# A helical minibinder against a RimI-like acetylase

The surface covered by the binder was a short, arginine-rich helix and the glycine-containing loops on either side of it. It belonged to a bacterial ribosomal protein S18 acetylase RimI-like enzyme, and the binder was a helical protein of 88 residues.

Target sequence: MHDHVTTGFALRPARLDDIDGIFHVRTSVRENALSLDALAALGITPASIAQMVQDAPCAWVACDGPTVVGFSMVDLDEGALFAAFVLPSHEGRGIGKALVAPAEHALFARHPVAWLETARGSRAEGFYRRLGWGQASDIGGGDIRLEKQRP

Starting binder sequence: MDIIEAIDKIFDLAYGQIELSKEEAEEAVKVLIDYYEKYKDTEKADRYNNLAYDALLDLYQKFGSEESEIVEEYIKENGLEEEVEELQ

Predicted complex (target, then binder):
């Protein structure tokens, strides 16, 4: 199925010009927010993300005009949905679903099973459940792993 | 069965990741209904309250009464058919 543009935003693969916008979204969310220093401690920096985007088609952005308002990323080797985030000001418009669709397509081109980690009981859990992610297993710290089978 | 187990089972059932006997499905559905109804209009409503509600609607949307007659009765008695249609 083709990705489609929902009213008020455009969806496309991430480019190097998007890295600053991606980090703005990542540090601006209300749930599971991390500072730039916390991200760097995990090895997530503008340089490392730029390298990932250059090396593989692993990231997508949603844009409201020139502004990145959401993004998704996959780890193609591990088979994981690595990130999906939308600015609080743009929630509730179907942007998250639109961002996850190409990510799933990329994962399932290489893997019969994809996975992600999220907080049990969070809004994110409900969001992923409705996209067909399930078979939860506890991974500690109040987090779960969800899986999805290739359709 | 606790609320977390019921949520996991009913979502997995609704989205085709597991199979349950009708008895197992209705046990889980009863747990979801009881949990949701106990807290839905109170200050104690929590994140599991929302997941229980969503799981009930999703099971009915996907299977009608096929996996649980109790979920169909709940949806109809509470006039939730239109909300289920909006999930599509």
């Amino acid at each position: 199925m083709h990705d489609h543009v929902t009213t008020g935003f455009a969806l496309r693969p991430a480019r190097l010009d998007d890295i600053d916008g991606i980090f703005h979204v990542r540090t601006s969310v209300r749930e599971n927010a991390l500072s730039l220093d916390a991200l760097a401690a995990l090895g997530i920096t503008p340089a490392s993300i730029a390298q990932m985007v250059q090396d593989a088609p692993c990231a997508w952005v949603a844009c409201d005009g020139p502004t990145v308002v959401g993004f998704s990323m996959v780890d193609l080797d591990e088979g994981a949905l690595f990130a999906a985030f939308v600015l609080p000001s743009h929630e509730g418009r179907g942007i998250g679903k639109a961002l996850v669709a190409p990510a799933e397509h990329a994962l399932f081109a290489r893997h019969p099973v994809a996975w992600l980690e999220t907080a049990r009981g969070s809004r994110a859990e409900g969001f992923y459940r409705r996209l067909g992610w399930g078979q939860a297993s506890d991974i500690g710290g109040g987090d779960i792993r969800l899986e999805k089978q290739r359709p | 069965m606790d609320i977390i187990e019921a949520i996991d089972k009913i979502f997995d059932l609704a989205y085709g990741q597991i199979e349950l006997s009708k008895e197992e499905a209705e046990e889980a559905v009863k747990v979801l209904i009881d949990y949701y109804e106990k807290y839905k209009d109170t200050e104690k409503a929590d994140r599991y309250n929302n997941l229980a509600y969503d799981a009930l609607l999703d099971l009915y949307q996907k299977f009608g009464s096929e996996e649980s007659e109790i979920v169909e009765e709940y949806i109809k008695e509470n006039g939730l058919e239109e909300e289920v249609e909006e999930l599509q």

Each reported effect rests on a computed rating of a predicted interface, so neither structures nor outcomes were measured.

In the starting model, the binder's helix 1 laid Ile4, Asp8, Phe11, Asp12 and Tyr15 along a stretch of target running from Arg120 past Arg129 to Gln135, with Gln17 in the following loop. Helix 3 set Arg47, Tyr48 and Leu51 against target Gly121, and Asp54 and Asp58 against target Arg130. Each trial altered the incumbent, meaning the best design so far, and was compared with it. All substitutions were in the binder.

## Helix 3 and the loop after helix 1

Trial 1 made the substitutions Gln17→Asp/Leu51→Ser and gave a far poorer predicted binder. Gln17 had hydrogen-bonded to the backbone of target Gly132 and rested against Gln135, while Leu51 had covered target Gly121. The variant could not be placed reliably on the target, so its new contacts were unknown. Glycine leaves the backbone exposed for a nonpolar side chain to lie on, and a small polar serine may have been inadequate cover, although Asp17 could also have been responsible.

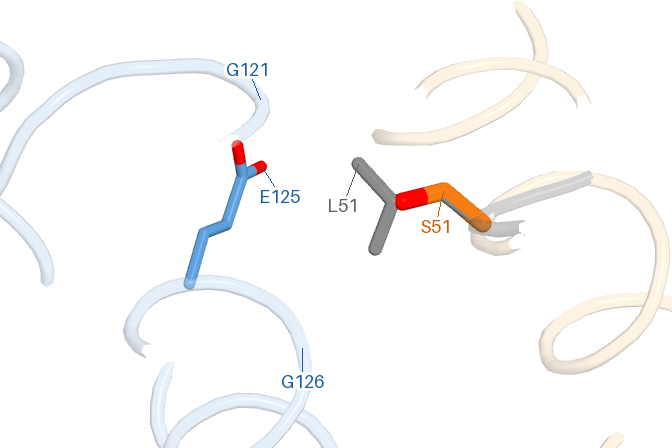
Leu51→Ser near target Gly121, Glu125 and Gly126, with the variant laid onto the earlier design's pose, the old side chain in gray, the new one in orange and target residues in blue. Dashes in these pictures mark polar contacts in a single prediction; the text goes by what most predictions agree on, which may be fewer bonds.

Trial 2, Arg47→Glu/Glu73→Lys, produced a far better predicted binder, which became the incumbent. Arg47 had touched only target Gly121, whereas Glu47 lay along Gly121, Ser122 and Arg123. Replacing a positive side chain with a negative one plausibly suited this arginine-rich surface, though no salt bridge from Glu47 appeared. Position 73, in helix 4, had no consistent target contact before or after, and binder Asp58 stopped packing against target Arg130. The contacts made Glu47 the likelier contributor, but the substitutions were not tested separately.

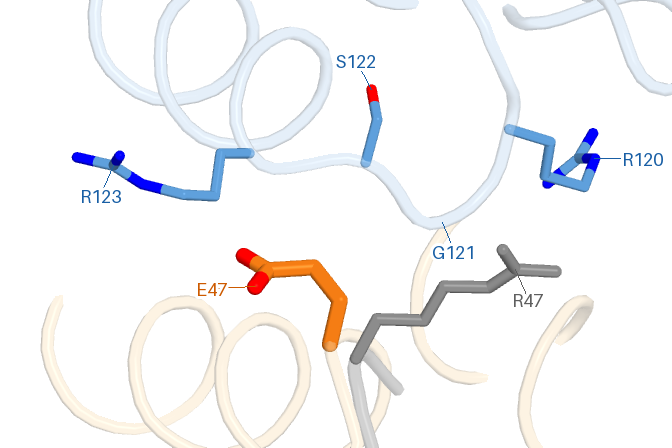
Arg47→Glu beside target Arg120, Gly121, Ser122 and Arg123.

In trial 3, Asp58→Ser made a better predicted binder and was carried forward. Asp58 in helix 3 had formed a salt bridge with target Arg130, while Ser58 had no lasting contact with the target. Binder Tyr15 also ceased to lean on Arg130. These losses did not explain the gain. Since binder Asp54 already paired with that arginine, a further acid nearby may have been unnecessary.

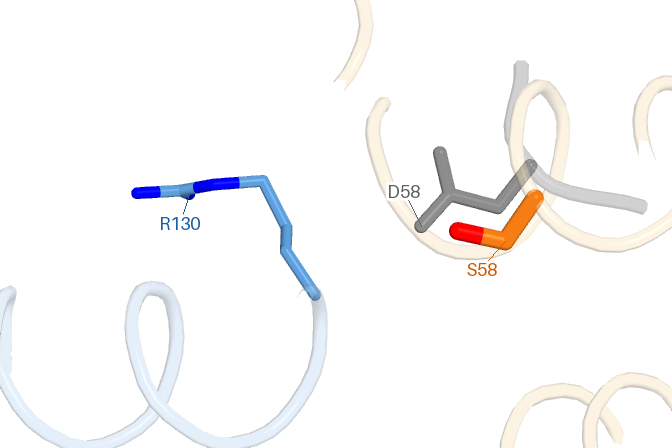
Asp58→Ser near target Arg130.

Trial 4 introduced Gln17→Ser/Leu51→Gln, and the result was a much poorer predicted binder. In the incumbent, Gln17 rested against target Gln135, and Leu51 spanned target Gly121 and Glu125. Ser17 kept its contact and added a hydrogen bond to Gln135. Gln51 shifted toward Glu125 and Gly126, leaving Gly121. Losing nonpolar cover there may have outweighed the new bond, though the pair allowed no firm attribution.

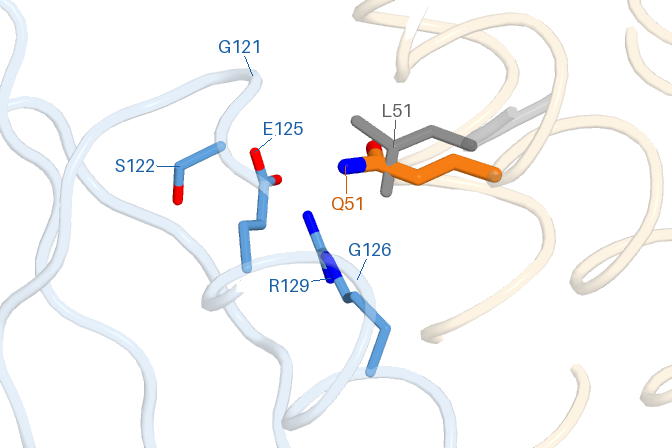
Leu51→Gln among target Gly121, Ser122, Glu125, Gly126 and Arg129.

## The binder's acidic residues and their neighbours

With Asp12→Asn/Glu47→Ser, trial 5 yielded a far poorer predicted binder. Asp12 in helix 1 had formed a salt bridge with target Arg129 and had touched Gln135, hydrogen-bonding to its backbone. Glu47 had lain along target Gly121 to Arg123. No dependable bound arrangement emerged for the variant. Each substitution removed a negative charge facing a basic surface, which offered a reasonable explanation without showing which mattered more.

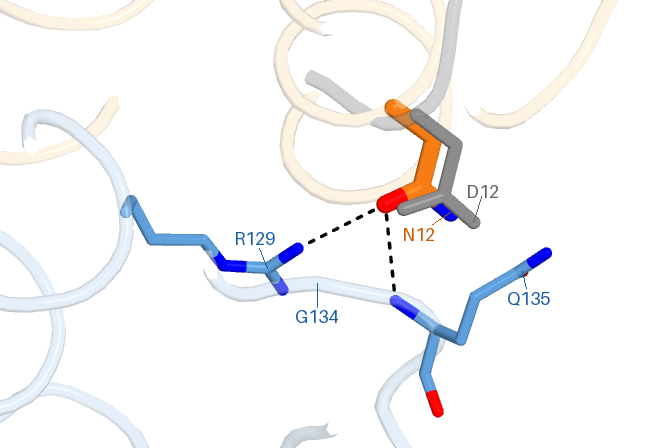
Asp12→Asn beside target Arg129, Gly134 and Gln135.

Trial 6 combined Gln17→Arg/Leu51→Phe and was a much poorer predicted binder. Arg17 stayed against target Gln135 and gained a hydrogen bond to the Gly132 backbone. Phe51 kept leucine's contacts with target Gly121 and Glu125 and extended to Gly126. Elsewhere, binder Ile4 lost contact with target Arg120, and Asp8 lost its salt bridge to that arginine while moving away from Glu125. One reading was that the larger side chains gained local contacts at the cost of unseating the start of helix 1.

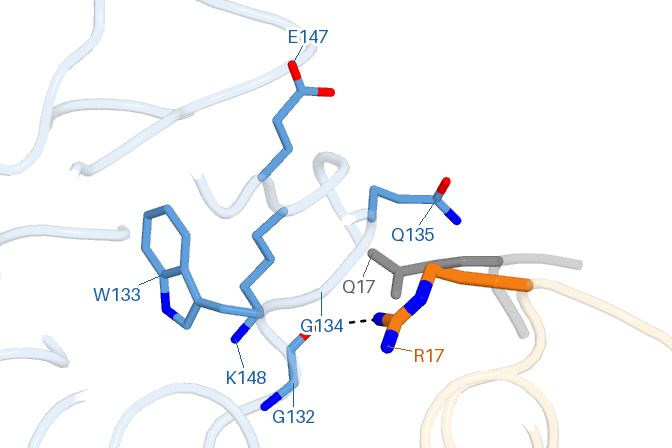
Gln17→Arg near target Gly132, Trp133, Gly134, Gln135, Glu147 and Lys148.

Asp8→Glu, the sole substitution in trial 7, gave a far poorer predicted binder. Asp8 in helix 1 had formed salt bridges with target Arg120 and Arg129, despite lying near the like-charged Glu125. Glu8 was clear of Glu125 but paired only with Arg120, and binder Tyr48 lost the contact it had with Arg120 in the incumbent. Because the charge was unchanged, the extra methylene had probably moved the carboxylate out of the spot where it could engage both arginines.

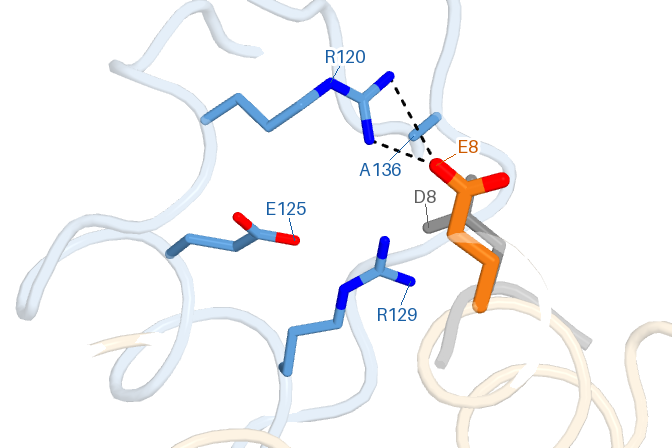
Asp8→Glu with target Arg120, Glu125, Arg129 and Ala136.

Trial 8 tested Phe11→Gln/Glu47→Asp, a combination that proved a far poorer predicted binder. Phe11 in helix 1 had rested against target Arg129, and Glu47 had followed the target's Gly121 loop into Arg123. The variant's position on the target was too uncertain for contacts to be read. Glutamine lacks the flat ring that can shelter an arginine side chain, and aspartate keeps the charge of glutamate with less reach. Either could have been costly.

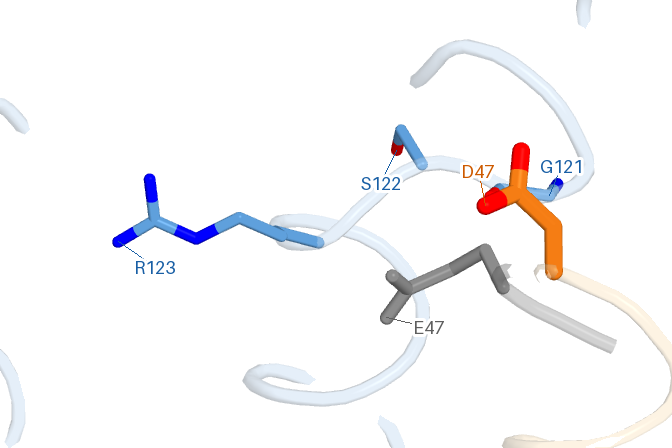
Glu47→Asp beside target Gly121, Ser122 and Arg123.

Leu51→Trp/Asp54→Trp followed in trial 9, and this variant was a much poorer predicted binder. Leu51 had fitted against target Gly121 and Glu125, while Asp54 had lain against Arg130 in a salt bridge. The modelling did not settle on a credible complex. Bulky indole rings on adjacent turns of helix 3 may have crowded the target helix, and Trp54 also removed the charge that had complemented Arg130.

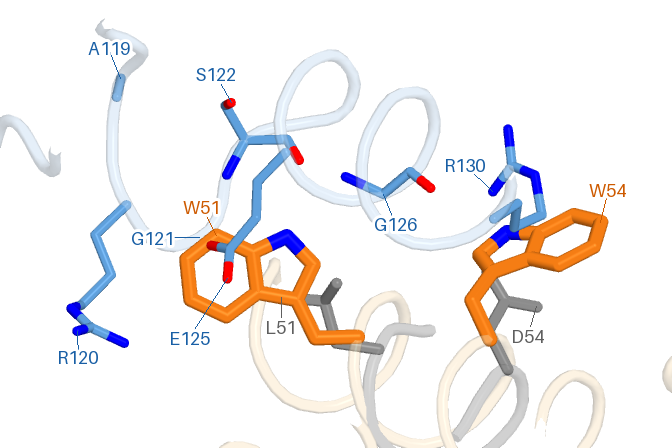
Leu51→Trp/Asp54→Trp, laid onto the earlier design's pose, near target Ala119 to Ser122, Glu125, Gly126 and Arg130.

Trial 10, Gln17→Thr, left the design a roughly equal predicted binder, and the incumbent stayed. Threonine touched target Gln135 as glutamine had. Binder Tyr15 moved its hydrogen bond from the backbone of target Arg130 to that of Arg129, and binder Asp12 lost its salt bridge with Arg129 at no evident net cost. Position 17 therefore did not need glutamine specifically. This cast more suspicion on the Leu51 substitutions in trials 1, 4 and 6, without clearing the other residues tried at 17.

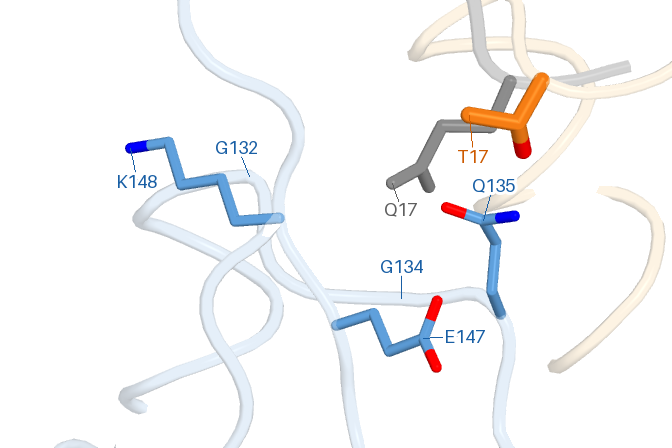
Gln17→Thr near target Gly132, Gly134, Gln135, Glu147 and Lys148.

In trial 11, Asp8→Ala resulted in a far poorer predicted binder. Alanine only grazed target Arg129 and could form neither of aspartate's salt bridges. Binder Asp12 no longer packed against target Gln135, nor Tyr48 against Arg120. Tyr15 gained contact with target Arg130, and the backbone of Gln17 hydrogen-bonded to Gln135, but these gains did not compensate. Any relief from repulsion by target Glu125 seemed to be worth much less than a carboxylate between the arginines.

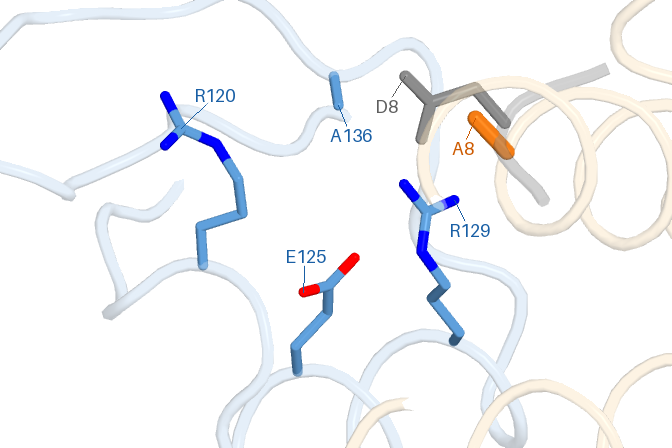
Asp8→Ala with target Arg120, Glu125, Arg129 and Ala136.

## Around the target's Arg120 and Gly121

Trial 12 paired Ile4→Val/Tyr48→Phe, and the variant was neither a clearly better nor a clearly poorer predicted binder, so it was not kept. Val4 still touched target Arg120, and Phe48 lay against Arg120 and Gly121 as tyrosine had. Each substitution trimmed a small group while preserving the contact, suggesting that these sites needed nonpolar surface more than isoleucine's extra carbon or tyrosine's hydroxyl.

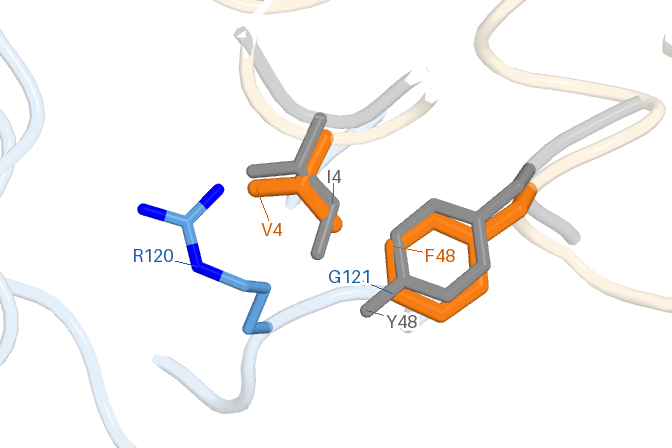
Ile4→Val/Tyr48→Phe beside target Arg120 and Gly121.

A far poorer predicted binder came from Asp12→Asn/Leu51→Phe in trial 13. No trustworthy placement was found, so nothing could be said about what replaced Asp12's contacts with target Arg129 and Gln135, or Leu51's with Gly121 and Glu125. Both substitutions had appeared in earlier unfavorable pairs, and neither was isolated here. Lost charge on helix 1 and added bulk on helix 3 both remained plausible causes.

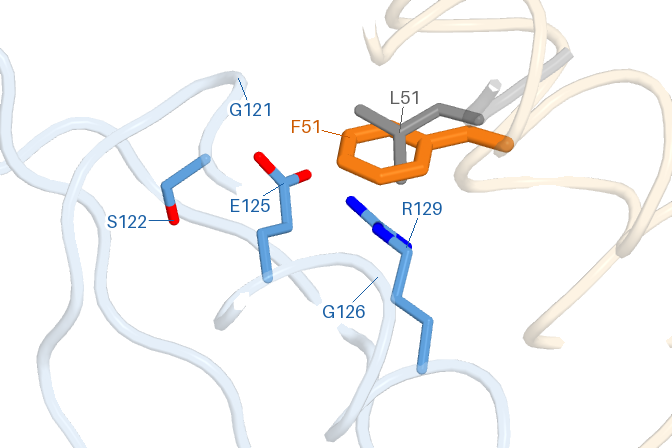
Leu51→Phe among target Gly121, Ser122, Glu125, Gly126 and Arg129.

Trial 14 changed only Asp8→Asn and gave a much poorer predicted binder. Asparagine, nearly the same shape as aspartate but neutral, offered a hydrogen bond to target Arg129 in place of the salt bridges to Arg120 and Arg129. Glutamate had kept the charge without the length, asparagine the length without the charge, and alanine neither. Together they implied that this site required both.

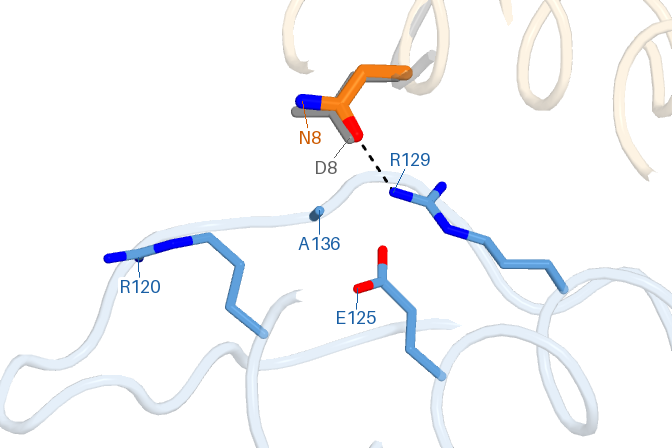
Asp8→Asn with target Arg120, Glu125, Arg129 and Ala136.

For trial 15 the substitutions were Tyr48→Phe/Leu51→Tyr, which made a far poorer predicted binder. Phe48 retained the contacts with target Arg120 and Gly121. Tyr51 covered target Gly121, Glu125 and Gly126, hydrogen-bonding to Glu125 and to the backbone of Gly121 and Ser122. Binder Gln17 also gained a hydrogen bond to the backbone of target Glu147. However, Ile4 left target Arg120 and Asp12 lost its salt bridge with Arg129. As Phe48 had been tolerated in trial 12, Tyr51 was the likelier cause, perhaps because its ring displaced helix 1, as suspected for Phe51.

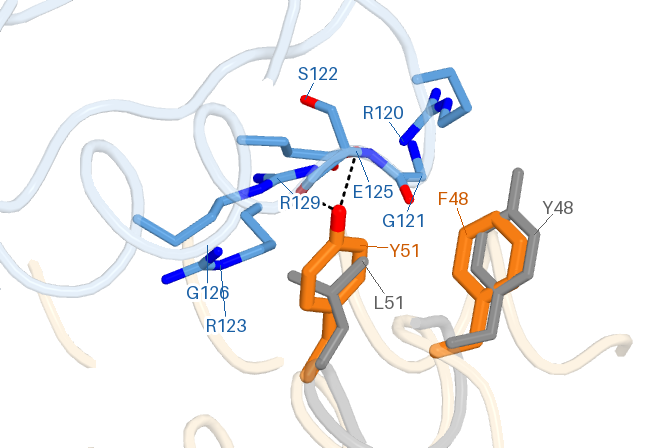
Tyr48→Phe/Leu51→Tyr against target Arg120 to Arg123, Glu125, Gly126 and Arg129.

## The two ends of the target helix

Trial 16, Tyr15→Phe/Leu87→Ile, gave a better predicted binder, and both substitutions entered the incumbent. Tyr15 had hydrogen-bonded to the backbone of target Arg130 and lain over Gly132, and Phe15 kept only the Gly132 contact. Leu87, in the binder's C-terminal tail, touched Arg130 in the previous incumbent, and Ile87 did likewise. The contacts did not account for the improvement or assign it to either substitution, although they suggested that the tyrosine hydroxyl was dispensable.

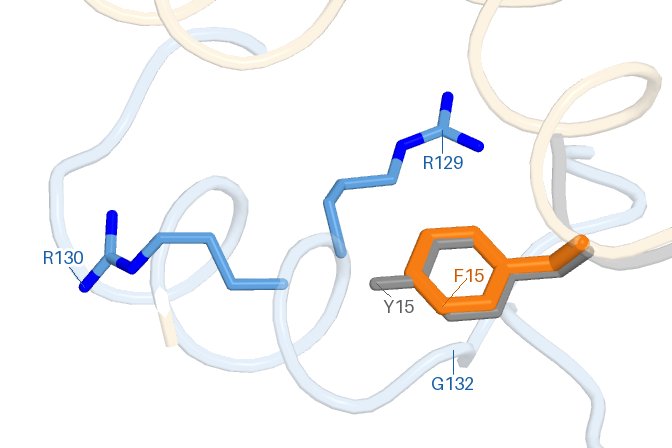
Tyr15→Phe beside target Arg129, Arg130 and Gly132.

With Asp54→Glu/Ile87→Leu, trial 17 was a far poorer predicted binder. Glu54 preserved both the packing and the salt bridge with target Arg130, while the restored Leu87 no longer held steady contact with it. Leucine had reached that arginine earlier, when position 54 was aspartate, so the longer acid may have altered how Arg130 sat between the two binder residues. Their separate effects were not resolved.

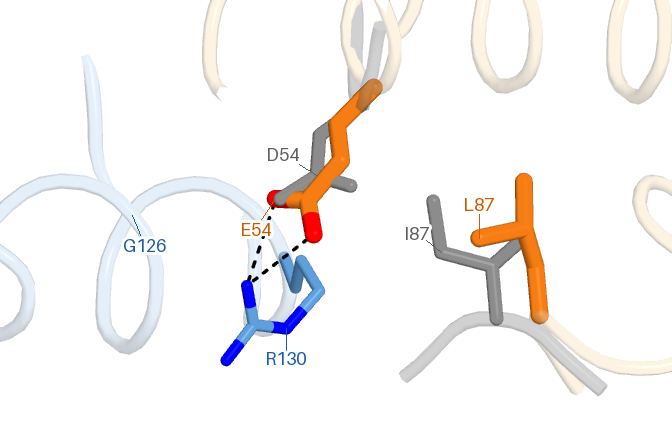
Asp54→Glu/Ile87→Leu near target Gly126 and Arg130.

Trial 18 substituted Glu47→Trp alone, producing a much poorer predicted binder. Tryptophan touched the same target residues as glutamate, namely Gly121, Ser122 and Arg123, so contact identity did not explain the drop. The loss of negative charge beside Arg123, or the ring's bulk, may have done so. A preference for an acid with glutamate's reach would also fit the results with arginine, serine and aspartate, although those comparisons involved other substitutions.

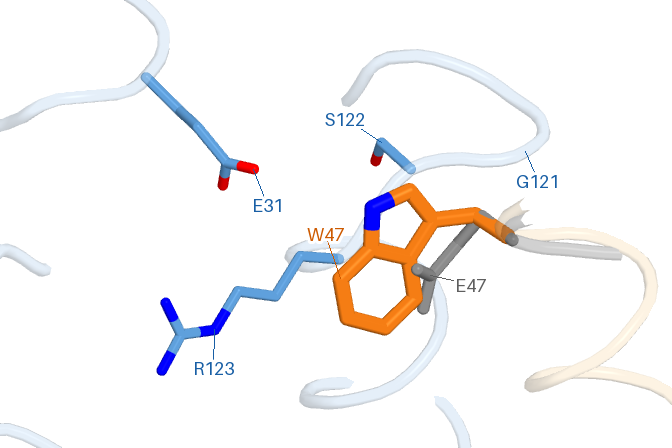
Glu47→Trp near target Glu31, Gly121, Ser122 and Arg123.

In trial 19, Phe15→Leu/Ile87→Val led to a far poorer predicted binder. Leu15 still touched target Gly132, but Val87 had no stable contact with Arg130. Binder Asp12 lost its salt bridge with target Arg129 and its packing against Gln135, and Gln17 lost contact with target Gly134. Binder Glu47 also came near the like-charged Glu31 of the target. The smaller side chains may together have let the binder shift on the surface.

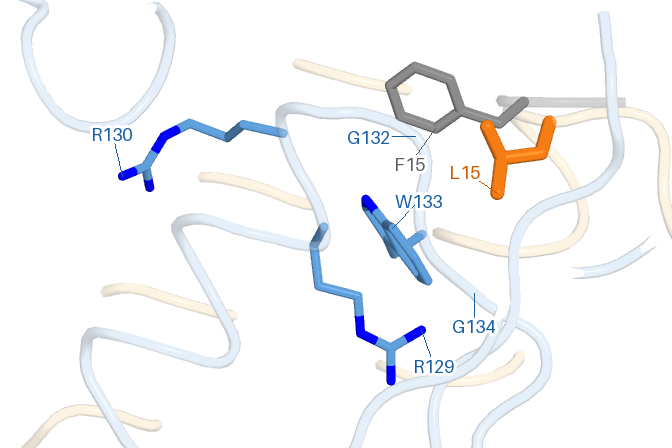
Phe15→Leu beside target Arg129, Arg130, Gly132, Trp133 and Gly134.

## The interface as a whole

The best design overall came from trial 16 and carried Tyr15→Phe/Arg47→Glu/Asp58→Ser/Glu73→Lys/Leu87→Ile. It was a far better predicted binder than the starting design, and its interface was modelled with confidence. At the edges of that interface, binder Gln17 touched target Gly134 and Gln135 and hydrogen-bonded to Gln149, while binder Gln88 hydrogen-bonded to target Lys97.

Final binder sequence: MDIIEAIDKIFDLAFGQIELSKEEAEEAVKVLIDYYEKYKDTEKADEYNNLAYDALLSLYQKFGSEESEIVEKYIKENGLEEEVEEIQ

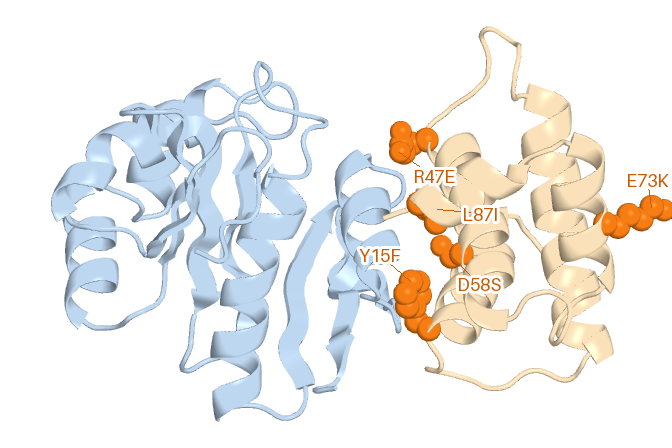
The whole final complex, with the target in pale blue, the binder in pale orange and the side chains that differ from the start as orange spheres.

The predictions favored precisely placed acids facing the target's arginines. The clearest case was binder Asp8 between target Arg120 and Arg129, followed by Glu47 beside Arg123. Asp12 at target Arg129 and Gln135, and Asp54 at Arg130, also appeared worth keeping, though they were changed only in pairs. An additional acid at position 58 was disfavored.

Around these charges, the predictions favored nonpolar side chains of fitting size: Leu51 over target Gly121 and Glu125, Phe15 over Gly132, Phe11 against Arg129 and Ile87 against Arg130, all on evidence from paired substitutions. There was some latitude for valine at binder position 4, threonine at 17 and phenylalanine at 48. The changes to avoid were neutralizing or resizing the retained acids, putting a polar or aromatic residue at 51, and shrinking 15 and 87 together. Extra hydrogen bonds did not make a better predicted binder when they came with the loss of existing packing.